# Nanobody substitutions against archaeal elongation factor 1-beta

The target is elongation factor 1-beta from Archaea: MGKVAVSFKVMPSDETKDLVAIEKGLKEDLSKNYTLGKSSIEELAFGIKVLKLIVIMGDEGGLVDSVEQRIRSFQDVGEVEVEEVSLIS

The starting nanobody, numbered sequentially along its chain: QVQLVESGGGLVQAGGSLRLSCAASGSIFRIFNLGWYRQAPGKERELVAAIFGRSIIKYADSVKGRFTISRDNAKNTVYLQMNSLKPEDTAVYYCNFAARPGGSYDLRLHDYWGKGTPVTVSS

Predicted complex (target, then binder):
């Protein structure tokens, strides 16, 4: 059974939300079931920042979408999308 | 294959209004960002207005109060209402979608650009 590293791009619900707090909360929640890779807060465009977060998971069908939906429903998250998927092995 | 189709450009007198539309043809699963950029002759392409994620809206300072961006998610369409137009608004206007295509195993965001719609504002 293979593993993938999935890079998520996470945008806050609005400019007033603290991406550092979102990062902390997501890492606490996701680490219960997943190994986490690097995370960083980066500029997207025009002064708007995003959180990039790597989550390591199995390669089962539907799992990436399930994790994406969990992140999207997290407090103060406005949108999330997959940036990259890389096989690990 | 996703293609963006702009419409609504043209020639207008200063003080007038235009409404630009940009619709995505093809299958889109999710739009992450969308917006309008413009490029005047001899200048770099610049932001006009964009929607980032769910509700973060940015306008160039030169258009605030005159232009309004909006979207129709059901039609995968973005609009730009341009009021009180000035000669300095003359440019080719491009729409951009950062989106994940539908009907594909490609999970990544793609940048899609329209071919541009010219706007000329005469004095």
């Amino acid at each position: 059974m293979g593993k993938v590293a999935v890079s998520f791009k996470v945008m806050p619900s609005d400019e007033t939300k603290d991406l550092v707090a979102i990062e902390k909360g997501l890492k606490e929640d996701l680490s219960k079931n997943y190994t986490l890779g690097k995370s960083s807060i980066e500029e997207l465009a025009f002064g708007i920042k995003v959180l990039k977060l790597i989550v390591i998971m199995g390669d089962e069908g539907g799992l990436v979408d399930s994790v994406e939906q969990r992140i999207r429903s997290f407090q103060d998250v406005g949108e999330v999308e997959v940036e990259e998927v890389s096989l690990i092995s | 294959q996703v293609q963006l189709v702009e419409s609504g450009g043209g020639l207008v007198q200063a003080g007038g209004s235009l409404r630009l539309s940009c619709a995505a043809s093809g299958s889109i699963f999710r739009i992450f960002n969308l917006g309008w950029y413009r490029q005047a002759p001899g200048k770099e392409r610049e932001l006009v207005a964009a929607i980032f994620g769910r509700s973060i809206i940015k306008y160039a300072d030169s258009v605030k109060g005159r232009f309004t961006i909006s979207r129709d998610n059901a039609k995968n369409t973005v609009y730009l209402q341009m009021n009180s137009l000035k000669p300095e608004d003359t440019a080719v206007y491009y729409c951009n979608f950062a989106a994940r295509p539908g009907g594909s195993y490609d999970l990544r965001l793609h940048d899609y650009w329209g071919k541009g719609t010219p706007v000329t504002v005469s004095s």

All structures and binding outcomes described here come from computational prediction, and none has been measured.

## G53D

The G53D substitution in the nanobody's CDR2 is predicted to diminish binding sharply relative to the starting design, which remains the parent. G53 only grazes the target's M11 and E79, and with aspartate there the complex cannot be modelled reliably. A new acidic side chain may be both crowded and repelled by E79.

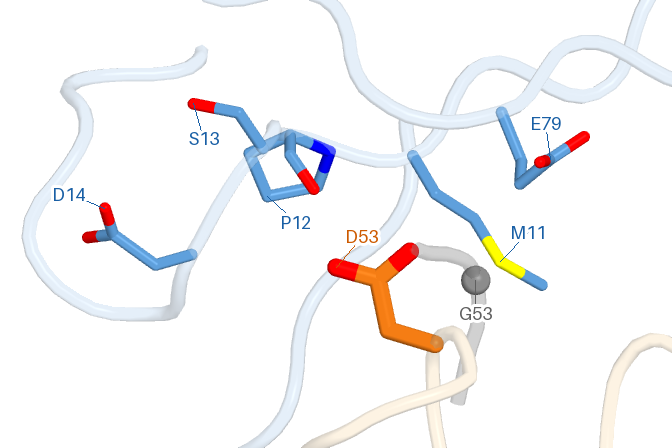
G53D near target M11 and E79, with the old side chain gray, the new one orange and target residues blue. Here and below, any dashes link polar atoms that lie close in one sampled model; the discussion ignores those that don't recur across predictions.

## F32D

With F32D in CDR1, the candidate ranks far lower and is set aside. The parent's F32 rests against target strand residues M11, E79, V80 and E81, whereas the candidate has no dependable binding position. Aspartate gives up a broad nonpolar surface and brings negative charge toward glutamates, either of which could explain the loss.

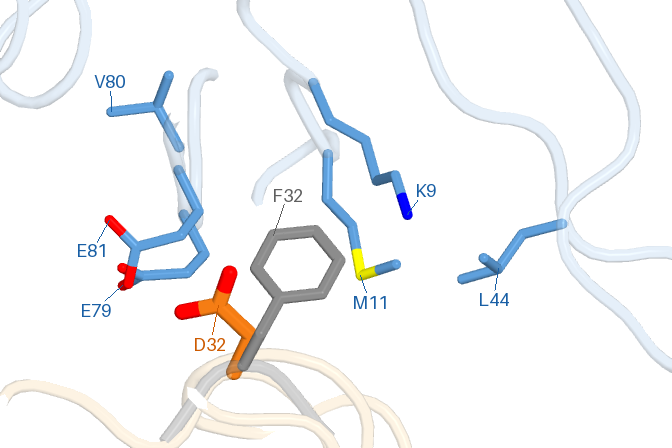
F32D laid onto the parent's pose, with target M11, E79, V80 and E81.

## F52W

F52W in CDR2 leaves the predicted ranking about level, so the parent is kept. F52 lies on a hydrophobic target patch formed by M11, L44, A45, F46 and I48, and tryptophan covers all of it except L44. Elsewhere, nanobody L109 gains a backbone hydrogen bond to target V82 while L107 loses touch with that residue. The patch appears to accept either ring.

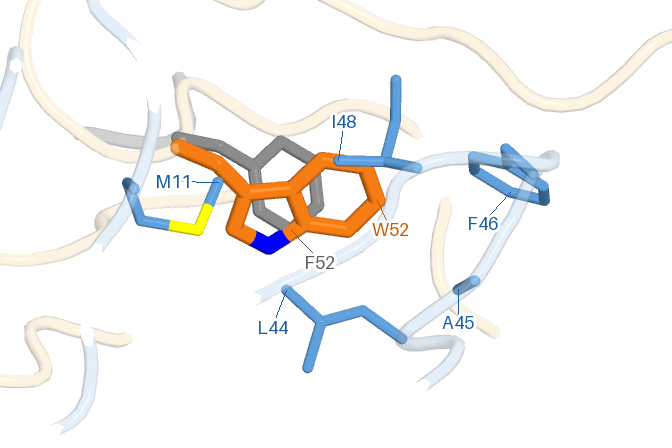
F52W against target M11, L44, A45, F46 and I48.

## L107K

L107K in CDR3 is predicted to boost binding greatly, and this candidate becomes the parent. Leucine sits against the target's V64 and V82, while lysine lies along helix residue D65 and forms a salt bridge with it. A long, positively charged side chain suits this acidic spot, and the bridge is the likeliest source of the gain. Smaller adjustments accompany it, including nanobody R30 meeting target E79 and F52 leaving target F46.

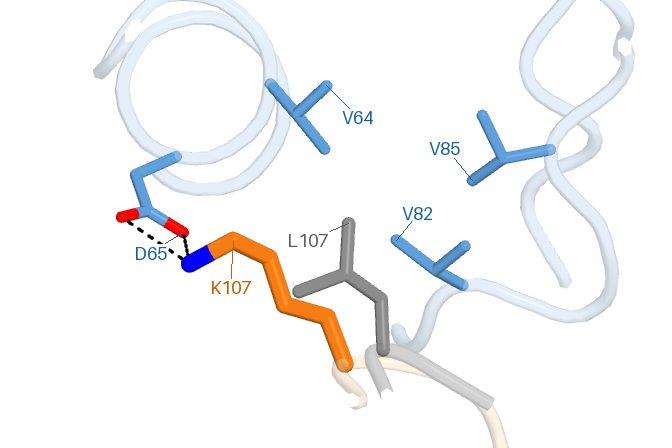
L107K beside target V64, D65 and V82.

## F52W, S55E and L109S

The candidate combining F52W and S55E in CDR2 with L109S in CDR3 comes out ahead in the prediction, and all three substitutions carry forward. W52 covers the same target residues as the parent's F52, and E55, like serine, only brushes target S13. S109 retains the backbone hydrogen bond to target V82 and adds a hydrogen bond to E81, which nanobody N33 now also engages. Nanobody R30 gives up salt bridges with target E68 and E79 and settles against R72.

The polar contacts around E81 are a plausible benefit, especially as F52W alone was neutral in the starting design, but this candidate cannot separate the contributions.

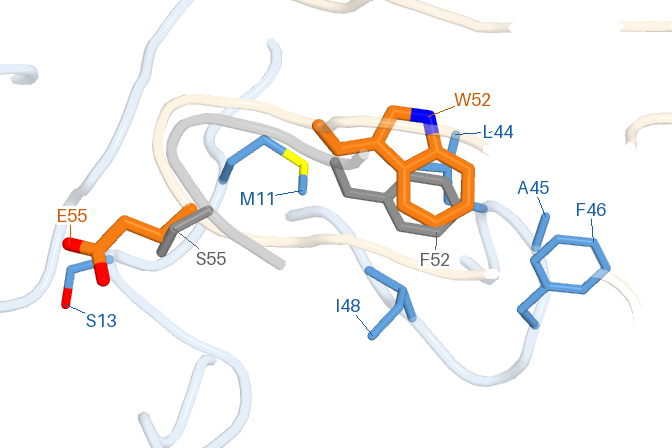
F52W and S55E near target M11, S13, L44, A45 and I48.

## R30D, N33D and K58P

R30D and N33D in CDR1, together with K58P in CDR2, are predicted to destabilize the complex severely and are dropped. No credible docking remains. In the parent, R30 lies against target R72, N33 hydrogen-bonds to E81, and K58 bridges to E15 while touching F46 and I48. Aspartate could repel E81, and proline cannot form the salt bridge, but the blame cannot be assigned to one substitution.

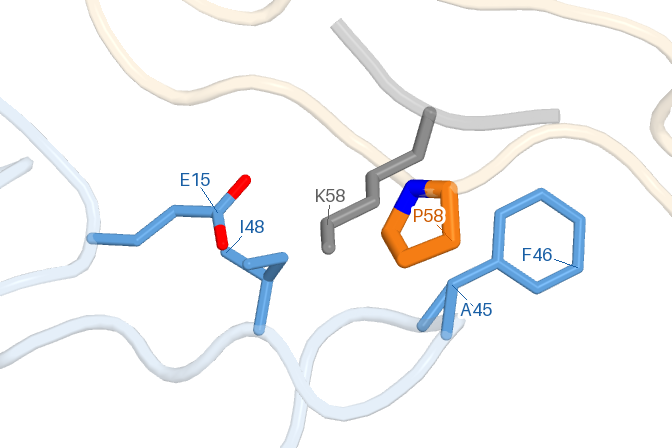
K58P laid onto the parent's pose, with target E15, F46 and I48.

## R30I

On its own, R30I ranks lower than the parent, which stays. The nanobody's R30 lies against target R72 despite their like charges, and isoleucine loses that contact and scarcely reaches E79. Removing an apparent repulsion therefore brings no benefit. Arginine's length, or its charge near the acidic residues of this face, may outweigh the cost.

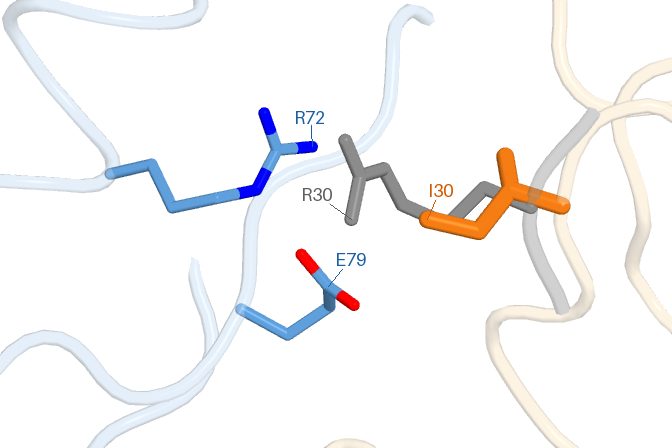
R30I near target R72 and E79.

## L34M

L34M in CDR1 makes essentially no difference to predicted binding and is not adopted. Neither leucine nor methionine has a consistent contact with the target, which fits a neutral exchange of similar hydrophobic residues. A salt bridge appears between nanobody R100 and target E68 without lifting the ranking.

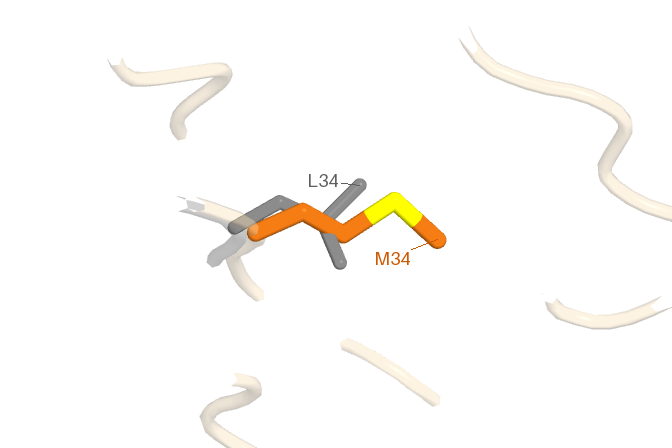
L34M, with no target residue close enough to be drawn.

## N33M, E55S and S109L

Making N33M, E55S and S109L together puts the candidate far behind in the prediction, and the parent is retained. The hydrogen bonds from nanobody positions 33 and 109 to target E81 disappear, as does the backbone bond to V82. M33 instead meets target L44 and I48, L109 only skims the region around E81, and S55 has no regular partner.

The whole nanobody shifts, with its R30 now bridging to target E81 and its L47 leaving F46. Losing the polar anchors at E81 may be what lets it slide.

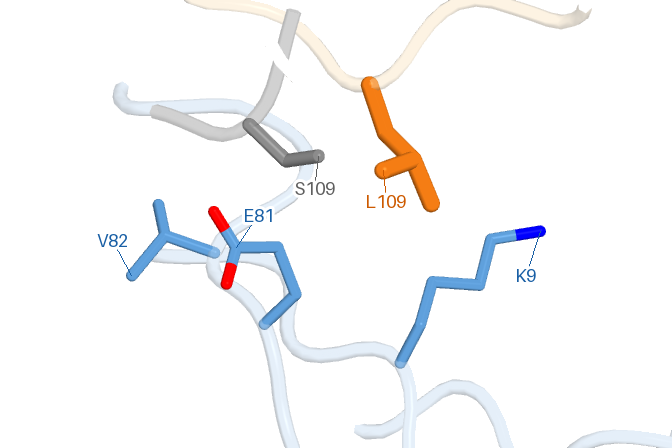
S109L near target K9, E81 and V82.

## S109F

S109F is predicted to diminish binding heavily and is not kept. The parent's serine hydrogen-bonds to target E81 while its backbone pairs with V82, but with phenylalanine the nanobody finds no convincing placement. The ring cannot replace the hydroxyl and may be too bulky for such a close approach to the strand.

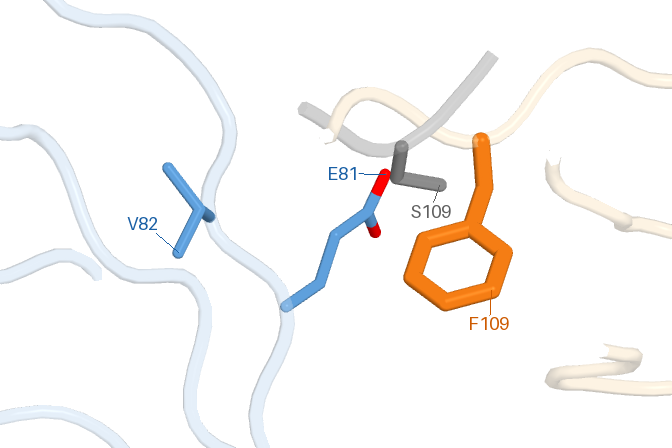
S109F beside target E81 and V82.

## R30E, I56H and K107G

A candidate carrying R30E, I56H and K107G ranks far lower, leaving the parent in place. Its binding position is too uncertain to read. The parent's R30 contacts target R72, I56 contacts D14 and I48, and K107 contacts V64 and bridges to D65. Glycine necessarily removes that bridge, a likely cost given L107K, though the charge reversal at 30 and the more polar histidine may also matter.

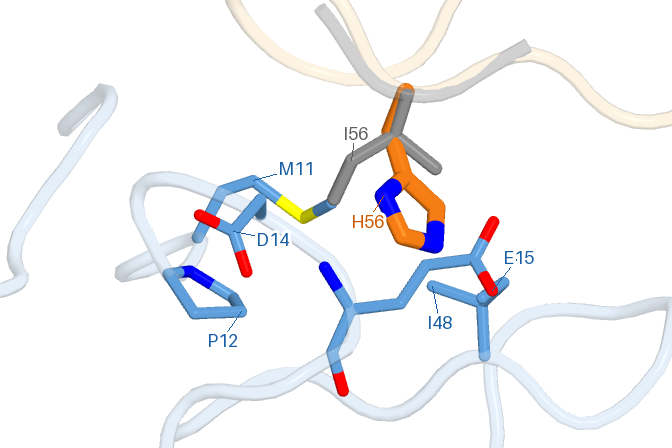
I56H laid onto the parent's pose, with target P12, D14, E15 and I48.

## W52L, K107L and R108S

The combination of W52L, K107L and R108S comes out behind in the prediction and is set aside. L52 keeps target L44 and I48 but no longer reaches M11 or A45. L107 touches V64 without the D65 salt bridge, and S108 makes only glancing contact where arginine lay along E83 and bridged to E84. Nanobody N33 also loses its bond to target E81. Reduced hydrophobic coverage and lost charge pairing could both contribute.

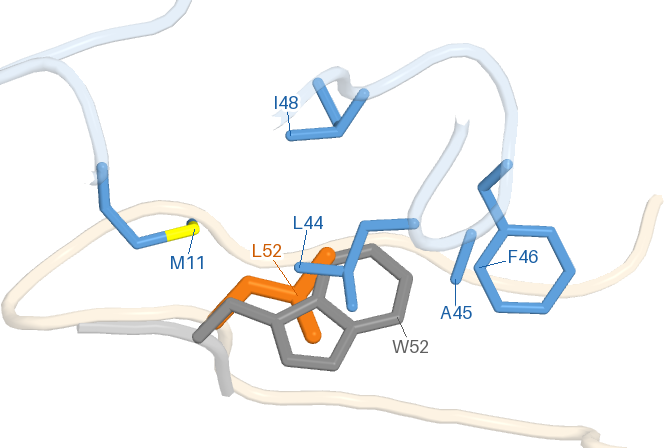
W52L against target M11, L44, A45 and I48.

## E55D, I57P and R108A

E55D and I57P in CDR2, with R108A in CDR3, are predicted to destabilize the complex greatly, and none is retained. The candidate lacks a trustworthy bound arrangement. In the parent, E55 and I57 only lightly touch target S13 and E15, respectively, whereas R108 engages E83 and E84. Alanine cannot supply arginine's reach or charge, and proline may distort CDR2, so either loop could be responsible.

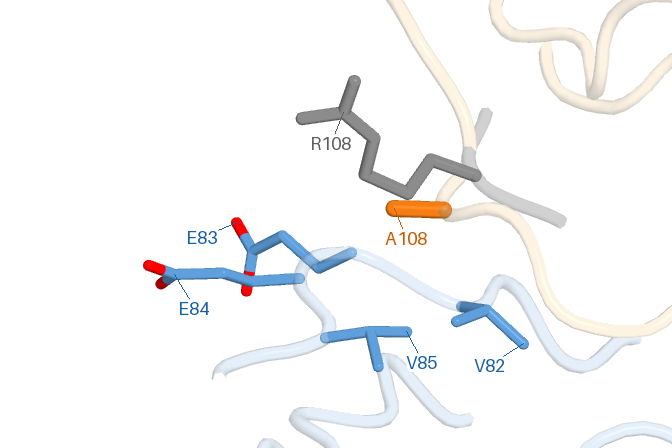
R108A near target E83, E84 and V85.

## S109L

Restoring the original leucine through S109L alone ranks far lower, so serine stays. The parent's hydrogen bonds to target E81 and V82 give way to a complex that cannot be placed with confidence. This supports a role for serine in the earlier three-substitution gain. Leucine is accommodated in the starting design, however, so the need for a small polar residue seems to depend on the other substitutions now present.

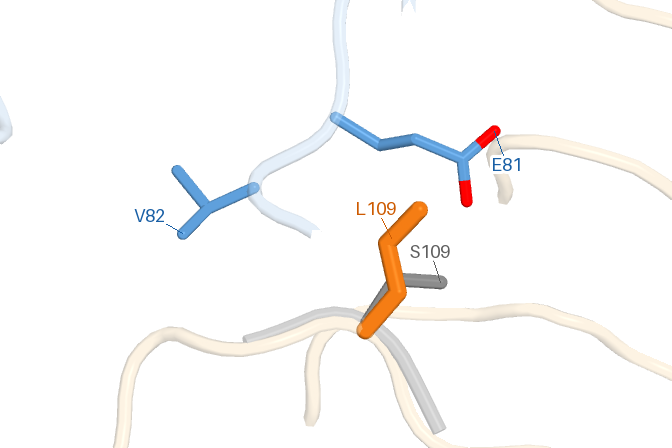
S109L laid onto the parent's pose, with target E81 and V82.

## R108K

The candidate with R108K falls far behind in the prediction and is not carried forward. Lysine, like arginine, lies against target E83 and E84 and forms a salt bridge with E84, so the contacts do not explain the drop. Arginine's broader, flat charged group may matter, but that is conjecture.

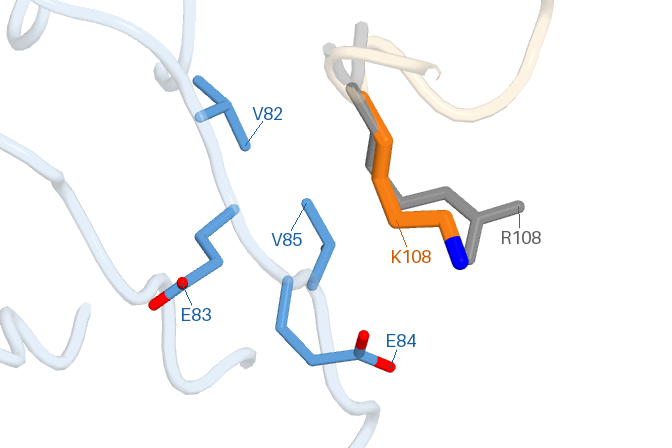
R108K beside target E83 and E84.

## W52P

W52P is predicted to diminish binding drastically, and the parent stands. Tryptophan spreads across target M11, L44, A45 and I48, while the proline candidate yields no reliable complex. Proline offers little surface for this patch and constrains the backbone. Since phenylalanine performs about as well as tryptophan, the need is probably for a large aromatic ring of either kind.

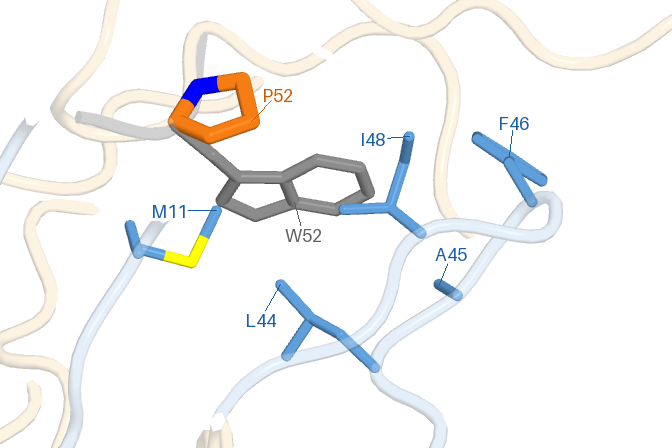
W52P laid onto the parent's pose, with target M11, L44, A45 and I48.

## K58Y

With K58Y the candidate ranks lower, and lysine is retained. Tyrosine keeps contact with target F46 but loses I48 and the salt bridge to E15. Lysine seems well suited to this boundary because its carbon chain can lie on the hydrophobic patch while its tip reaches the acidic loop.

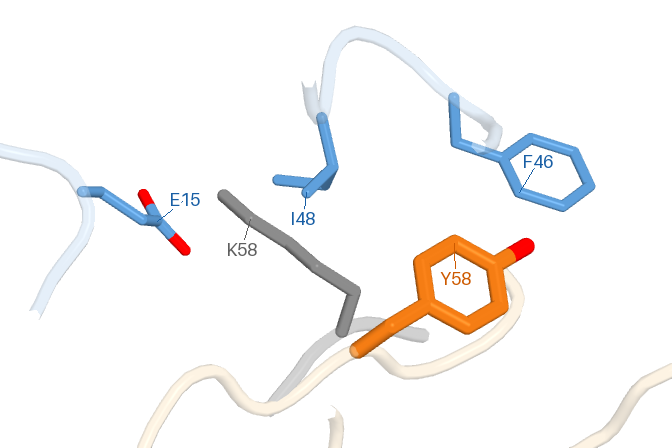
K58Y near target E15, F46 and I48.

## R30Y, F32I and G53P

Together, R30Y, F32I and G53P are predicted to destabilize the complex severely and are discarded. The parent's R30 meets target R72, F32 covers E79, V80 and E81, and G53 just reaches E79, but the candidate's placement is unresolved. Each position has already ranked lower when substituted alone, with other residues. Lost charge, a missing ring at 32 and a stiffened CDR2 are all possible causes.

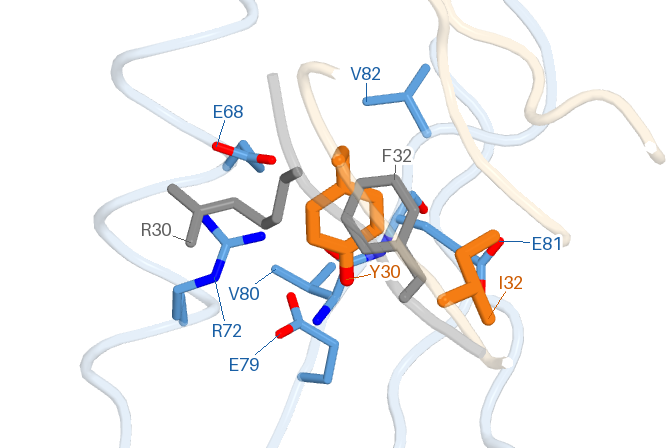
F32I and R30Y laid onto the parent's pose, with target R72, E79, V80 and E81.

## Y105E

Y105E in CDR3 is predicted to boost binding, and the candidate becomes the parent. Neither tyrosine nor glutamate makes sustained contact with the target, but nanobody R100 gains a salt bridge to target E68. Glutamate may help indirectly by changing how CDR3 sits. The same bridge appears with L34M without any benefit, so the contacts do not fully explain the gain.

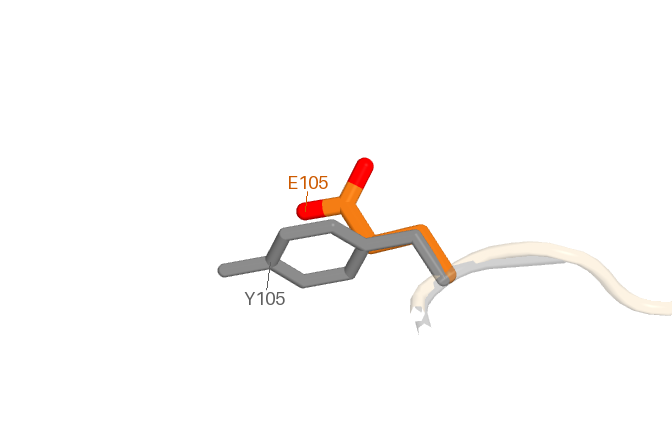
Y105E, with no target residue near enough to be drawn.

## The resulting design and the target's preferences

The best design carries F52W, S55E, Y105E, L107K and L109S. It ranks far higher than the starting nanobody, and its interface is predicted with confidence.

Its sequence is: QVQLVESGGGLVQAGGSLRLSCAASGSIFRIFNLGWYRQAPGKERELVAAIWGREIIKYADSVKGRFTISRDNAKNTVYLQMNSLKPEDTAVYYCNFAARPGGSEDKRSHDYWGKGTPVTVSS

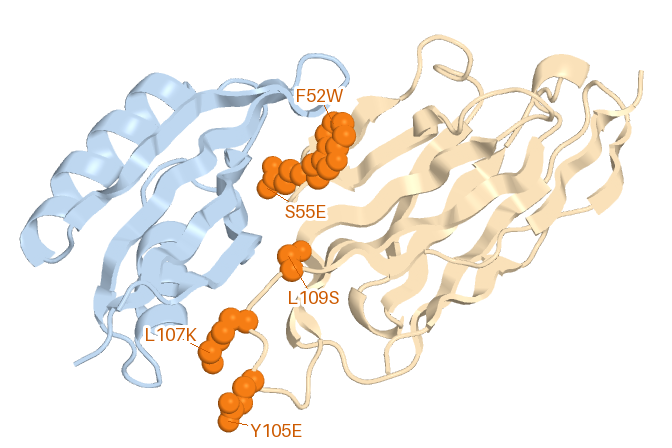
The whole final complex, with the target pale blue, the nanobody pale orange and side chains that differ from the start as orange spheres.

The predictions favor well-placed positive charges against the target's acidic surface. Lysine at nanobody position 107, paired with target D65, gives the clearest single gain. K58 bridges to target E15, and R100 reaches D65 and E68, although position 100 is never varied. Arginine is preferred over lysine at 108, along target E83 and E84, and over isoleucine at 30, despite the nearby target R72.

They also favor aromatic coverage in two places. Phenylalanine or tryptophan at nanobody position 52 covers the target's M11, L44, A45 and I48, supported by nanobody L47 and I56, while F32 lies across the target strand from E79 to E81. Farther along that strand, the final design prefers a small polar residue: nanobody S109 shares target E81 with N33 and pairs its backbone with V82.

The substitutions to avoid, according to the predictions, are aspartate at nanobody positions 32 and 53, proline at 52, tyrosine at 58, and bulky hydrophobic residues at 109 in this background. Other prolines in CDR2 appear only in low-ranking combinations and merit caution. Negative charge is not excluded everywhere, since the favored design carries E55 at the rim of the interface and E105 away from direct contact.